# Fitting a nanobody to a bacterial DUF1330 protein

How can a binder cover a helical surface of small, nonpolar side chains while accommodating the charged residues around it? That is the problem posed by this site on a bacterial DUF1330 domain-containing protein.

Target sequence: MSKVIQVVVYKSVSDPEKLAAYAVLARPAMEKAGAKFIARGVPFAVKEDGEAVRTIVIEWESMEAAENGYNSPDYQNALKALDNGAKRAFMYLDAD

Starting nanobody: DVQLVESGGGLVQPGGSLRLSCAASGFTISDYVMSWFRQAPGKEREFIGAISGKSGRLYYAVSEKGRFTISRDNSKNTLYLQMNSLRPEDTAVYYCAAHKFDDDYADFDVVSYWGQGTLVTVSS

This is the structural model for those sequences.
Amino acid sequence: MSKVIQVVVYKSVSDPEKLAAYAVLARPAMEKAGAKFIARGVPFAVKEDGEAVRTIVIEWESMEAAENGYNSPDYQNALKALDNGAKRAFMYLDAD
Amino acid sequence: DVQLVESGGGLVQPGGSLRLSCAASGFTISDYVMSWFRQAPGKEREFIGAISGKSGRLYYAVSEKGRFTISRDNSKNTLYLQMNSLRPEDTAVYYCAAHKFDDDYADFDVVSYWGQGTLVTVSS
Repeated sequence: MSKVIQVVVYKSVSDPEKLAAYAVLARPAMEKAGAKFIARGVPFAVKEDGEAVRTIVIEWESMEAAENGYNSPDYQNALKALDNGAKRAFMYLDAD
Repeated sequence: DVQLVESGGGLVQPGGSLRLSCAASGFTISDYVMSWFRQAPGKEREFIGAISGKSGRLYYAVSEKGRFTISRDNSKNTLYLQMNSLRPEDTAVYYCAAHKFDDDYADFDVVSYWGQGTLVTVSS
């Protein structure tokens, strides 16, 4: 099975406290599900229409692993803690 | 100079109770998401629960079955974990941590500070 790359781009953060709570719950849930964090932060360089917004790159062994992570009870609990405190885009690609 | 110091660990019999304390200095705990984690020998660190900053909202791991209760005393700048009905599988090093989203950091990320841990041993 080919590996999957998940790219997360933050659109806005309206409640930093809720985002911190989300991160506390979500990070262990994702690691337990098999997430490998490749990169995270604000891009130090952008070109063309790129945006310097918080970006996270995660590697998964398969799309099934990524789906199981997202649907896991621990991650869904983290989403409750987020409670509209941030807007994100989740995008999934086949790894080369 | 942020510092977190856990205490209250020790040897306890199955079915017993312990209250762990986490004394914070260098910051105000109500400005942070405060959390408890544990790590048993040979196992991954496990989230137990958290209490959010100003609101005081409580979050527990889905697997938590109501034996553990998180509280804080803001006047003492101290976080607590009350553990009841302890079992041998609760044997672990218990850590408190403080988390804050800080958009002033270059990474625009959640900053976390960790205590050194306190050992809890549940054994007959």

Every structure and every effect on binding here is a computational prediction, not a measurement. Numbering runs sequentially along each chain rather than by an antibody scheme. All substitutions are in the binder, whose binding loops are CDR1, CDR2 and CDR3.

## V33H, Y59W, A106I

Problem: What happens when V33H, Y59W and A106I enlarge one side chain in each loop?

Solution: The variant comes out far behind the starting design in the prediction, with no reliable placement. Binder Val33 and Tyr59 originally meet target Ala21 and its nonpolar neighbours, while binder Ala106 only grazes target Val42. Crowding is plausible, but no single substitution can be blamed.

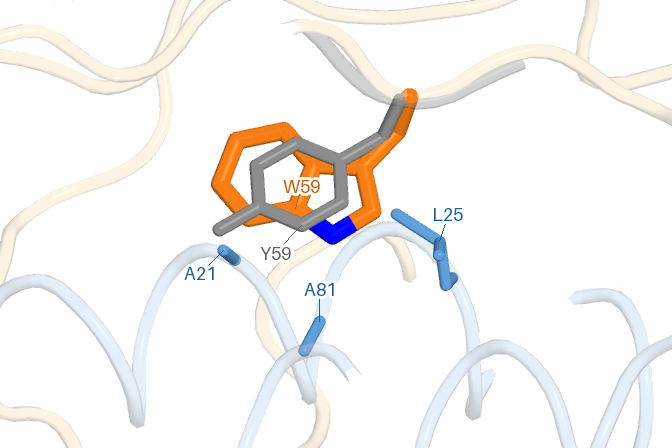
Y59W is overlaid on the earlier pose near target Ala21, Leu25 and Ala81, with the old side chain gray, the new orange and target residues blue. Here and below, any dashes link polar atoms that lie close in one sampled model; only those that persist from model to model count as bonds in the text.

## S35R, F108Y

Problem: How does the design respond to S35R, adding charge in CDR1, and F108Y, adding a hydroxyl in CDR3?

Solution: It is expected to be a much weaker binder, and its docking is uncertain. Beforehand, binder Ser35 brushes target Val24, and binder Phe108 rests against target Val13, Val42 and Arg54. Either new polar group may be costly to bury beside valine.

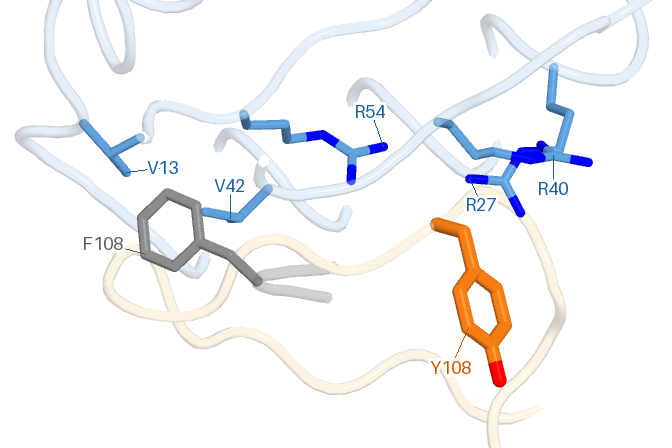
F108Y is overlaid on the earlier pose near target Val13, Val42 and Arg54.

## V33H, A50E, Y59W

Problem: What if V33H and Y59W come with A50E, an added acid in CDR2?

Solution: This variant falls far behind the start in the prediction and finds no dependable pose. Binder Ala50 has no steady target contact to lose. The recurring pair is suspect, though glutamate could cause trouble of its own.

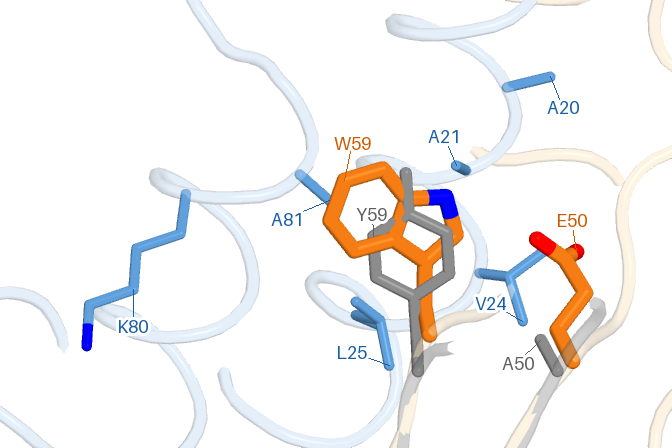
Y59W and A50E appear with target Ala21, Val24, Leu25 and Lys80.

## Y59P, F101Y

Problem: What follows from changing two aromatics, with Y59P in CDR2 and F101Y in CDR3?

Solution: The pair is expected to hurt greatly, leaving no trustworthy complex. Proline removes the ring that covers target Ala21, Leu25 and Ala81, and may distort the backbone. Tyrosine adds polarity where binder Phe101 meets target Pro16 and Leu19.

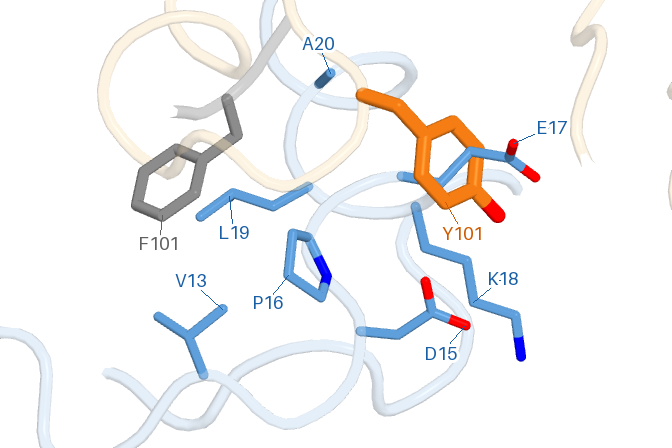
F101Y is overlaid on the earlier pose near target Pro16, Glu17 and Leu19.

## S52R, H99V, F108L

Problem: How does S52R in CDR2 fare alongside H99V and F108L, which remove two CDR3 rings?

Solution: The prediction puts it far behind the start, without a clear pose. Arginine may not fit where binder Ser52 meets target Glu17, despite the complementary charge. Losing the rings could also loosen packing on target Val24, Val13 and Val42.

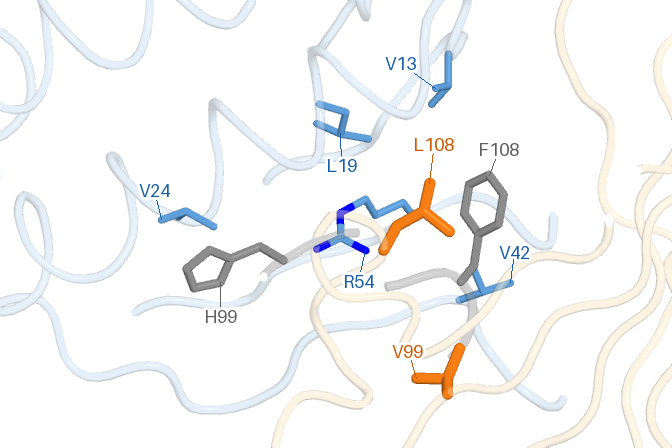
F108L and H99V appear with target Val13, Val24, Val42 and Arg54.

## V33L, S52A

Problem: What comes of lengthening a CDR1 side chain with V33L and removing a CDR2 hydroxyl with S52A?

Solution: The variant comes out ahead in the prediction and becomes the best design so far. Binder Leu33 keeps target Ala20 and Ala21 and reaches Val24, while binder Ala52 stays against target Glu17. Better nonpolar fit may contribute, but the pose also shifts: target Leu19 trades binder Phe101 for Phe108, and binder Phe37 leaves target Val24.

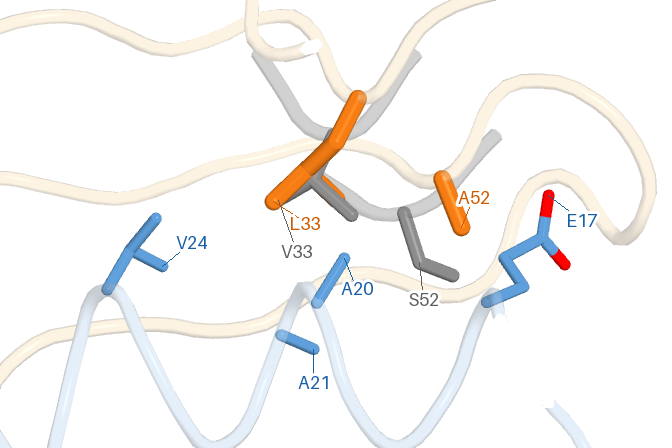
V33L and S52A appear with target Glu17, Ala20, Ala21 and Val24.

## S55D, Y59F, F108P

Problem: On this background, what do S55D and Y59F in CDR2 do together with F108P?

Solution: They are expected to hurt. Binder Ser55 hydrogen-bonds to target Glu17, whereas aspartate sets one negative charge beside another, a likely penalty. Binder Phe59 preserves the tyrosine's packing, and binder Pro108 keeps target Leu19 while adding Ala23 and Arg54.

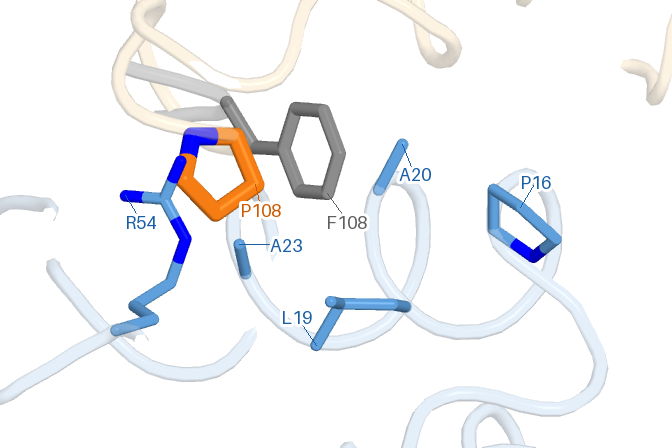
F108P appears with target Leu19, Ala23 and Arg54.

## F101R, Y105W, A106W

Problem: How does CDR3 take an arginine and two tryptophans through F101R, Y105W and A106W?

Solution: A weaker binder is expected. Binder Phe101 lies against target Pro16, Glu17 and Ala20, but arginine only skims Pro16. Binder Trp105 loses the tyrosine's faint contacts. These losses may outweigh binder Trp106's new packing on target Leu19 and backbone hydrogen bond to target Arg54.

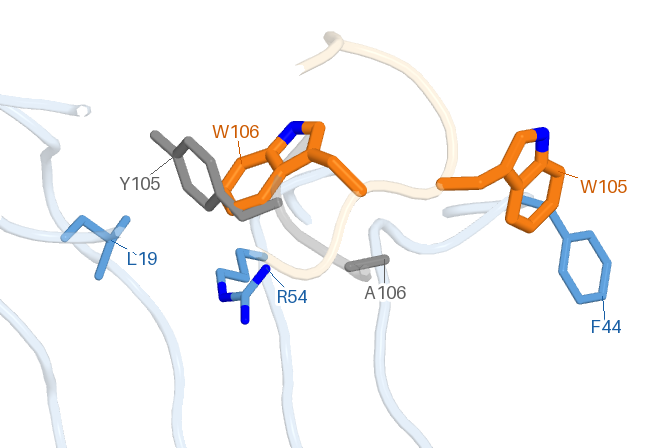
Y105W and A106W appear near target Leu19, Phe44 and Arg54, with the old binder overlaid on the new pose.

## A52S, R57Q, D104T

Problem: What if A52S restores serine while R57Q and D104T remove charges from CDR2 and CDR3?

Solution: The prediction is essentially unchanged, and the substitutions are not kept. Binder Ser52 gains a hydrogen bond to target Glu17, and glutamine removes a positive charge near target Lys18. However, binder Phe108 loses target Leu19, so gains and losses may cancel. Binder position 104 makes no steady contact either way.

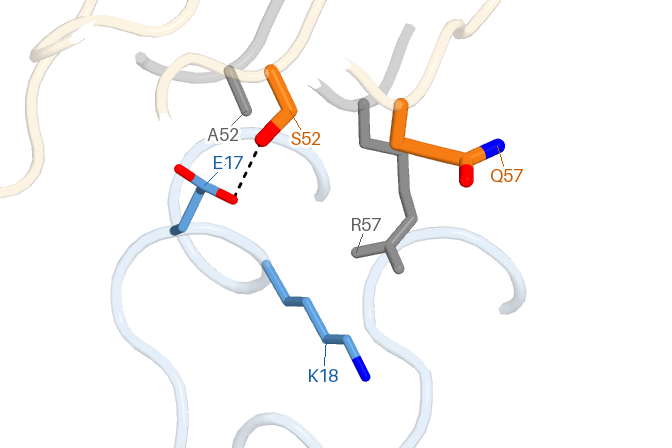
A52S and R57Q appear with target Glu17 and Lys18.

## Y59M, D102V, F108W

Problem: What results from a flexible CDR2 side chain, Y59M, plus D102V and F108W in CDR3?

Solution: The variant lands far behind in the prediction and cannot be placed reliably. Methionine replaces the ring against target Ala21 and Ala81, and tryptophan adds bulk near target Leu19; either could spoil the fit. Binder Asp102 has no stable contact to lose.

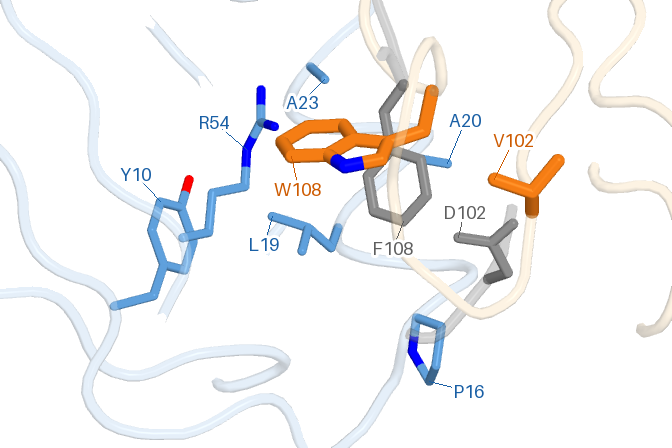
F108W and D102V appear with target Leu19, Ala23 and Arg54.

## F101V, A106T, V110D

Problem: What happens in CDR3 when F101V trims a side chain and A106T and V110D add polarity?

Solution: This is expected to be a stronger binder, and it becomes the best design so far. Binder Val101 retains target Pro16 and Glu17 but loses Ala20. Binder Thr106 gives up packing on target Arg54, and binder Asp110 has no steady partner. The contacts do not explain the gain.

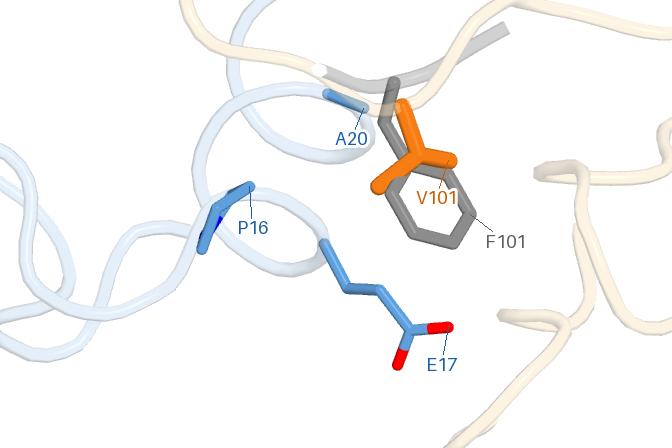
F101V appears with target Pro16, Glu17 and Ala20.

## D103P, Y105Q, S112A

Problem: How does CDR3 fare when D103P, Y105Q and S112A remove a charge, an aromatic ring and a hydroxyl?

Solution: The substitutions are expected to help, and all are carried forward. Binder Asp103 only grazes target Val42 and Arg54, whereas proline settles against target Val13 and Leu19. That nonpolar fit, perhaps with a stiffer loop, may explain the gain, though no variant isolates it. Binder Gln105 loses the tyrosine's contact with target Arg54, and binder position 112 still lacks a steady partner.

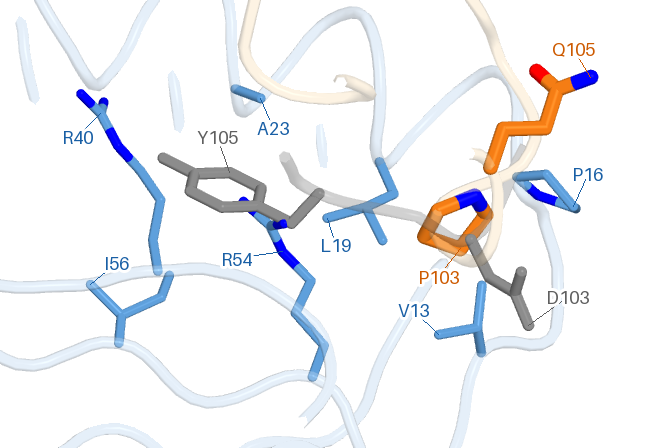
D103P and Y105Q appear with target Val13, Leu19 and Arg54.

## A52F, R57Y

Problem: What do two new CDR2 aromatics, A52F and R57Y, do?

Solution: They put the variant far behind the best design so far in the prediction, with its pose unresolved. Phenylalanine may crowd target Glu17. Tyrosine cannot preserve the salt bridge that binder Arg57 now makes with target Asp15.

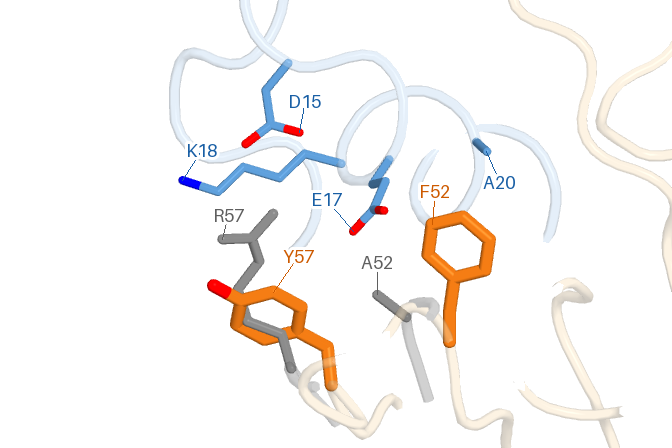
A52F and R57Y appear with target Asp15, Glu17 and Lys18.

## R57K, P103T, F108P

Problem: What if R57K keeps the CDR2 charge while P103T and F108P relocate the CDR3 proline?

Solution: Much weaker binding is expected. Binder Lys57 loses the bridge to target Asp15, and binder Thr103 leaves target Val13 and Leu19. Binder Pro108 keeps the phenylalanine's partners. Nearby, binder Asp109 loses its bridge to target Arg54, and a new one between binder Asp107 and target Arg40 apparently cannot offset these losses.

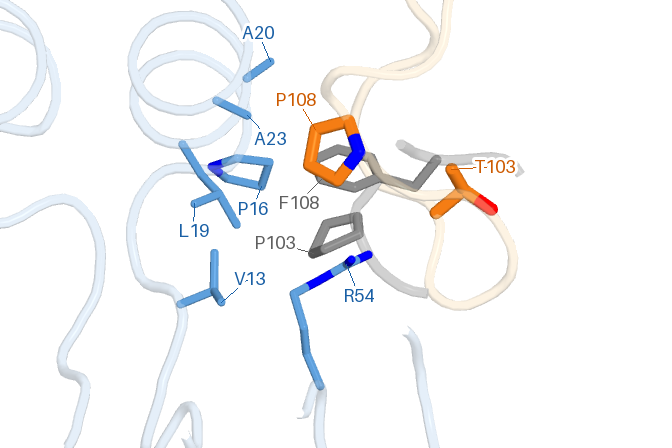
F108P and P103T appear with target Val13, Leu19, Ala23 and Arg54.

## A52V, S55V, V101S

Problem: How do two CDR2 valines, A52V and S55V, combine with V101S in CDR3?

Solution: They are expected to hurt badly, and no convincing pose emerges. Valine lacks the hydroxyl that binder Ser55 offers target Glu17, and may be too bulky at binder position 52. Serine could also weaken packing against target Glu17 and Ala20.

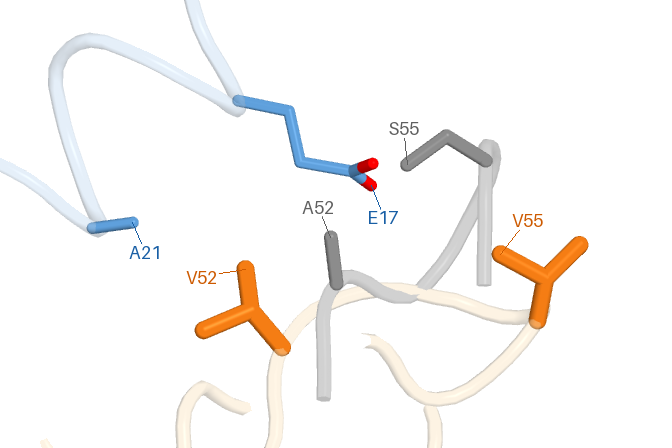
A52V and S55V appear with target Glu17 and Ala21.

## A52S, D104K

Problem: What happens when A52S accompanies D104K, a charge reversal in CDR3?

Solution: The variant comes out far behind in the prediction. Binder Ser52 only brushes target Glu17, binder Gly53 loses its hydrogen bond there, and binder Arg57 loses its bridge to target Asp15. Binder Lys104 finds no steady partner. Since an earlier variant tolerates A52S, the cause may be lysine or the changed background.

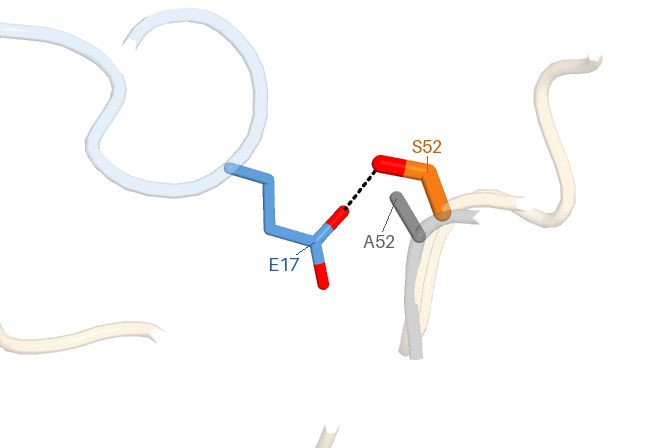
A52S appears with target Glu17.

## What this target wants

The best design overall carries V33L, S52A, F101V, D103P, Y105Q, A106T, V110D and S112A. It comes out far ahead of the start, with a confidently predicted interface.

Final sequence: DVQLVESGGGLVQPGGSLRLSCAASGFTISDYLMSWFRQAPGKEREFIGAIAGKSGRLYYAVSEKGRFTISRDNSKNTLYLQMNSLRPEDTAVYYCAAHKVDPDQTDFDDVAYWGQGTLVTVSS

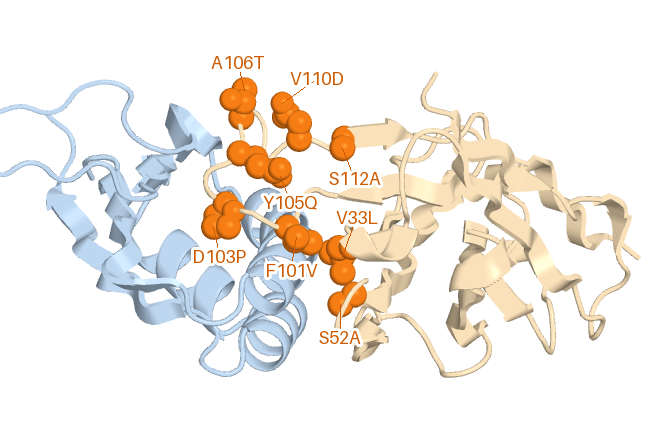
The final complex shows the target in pale blue, the binder in pale orange and the substituted side chains as orange spheres.

The predictions favor nonpolar coverage of the helical face: binder Leu33 on target Ala20 and Ala21, binder Phe47 on target Val24 and Leu25, and binder Tyr59 on target Ala21 and Ala81. In CDR3, they favor compact Val101 and Pro103 alongside Phe108, together covering target Val13, Leu19, Ala20 and Ala23.

At the charged edges, they favor a small residue at binder position 52, with the backbone of binder residues 53 to 55 and the Ser55 hydroxyl holding target Glu17. Binder Arg57 pairs with target Asp15, and binder Asp109 with target Arg54.

They disfavor an acid beside target Glu17, bulk at binder position 52, and tryptophan, proline or methionine at binder position 59. Because every variant combines substitutions, these preferences remain inferences.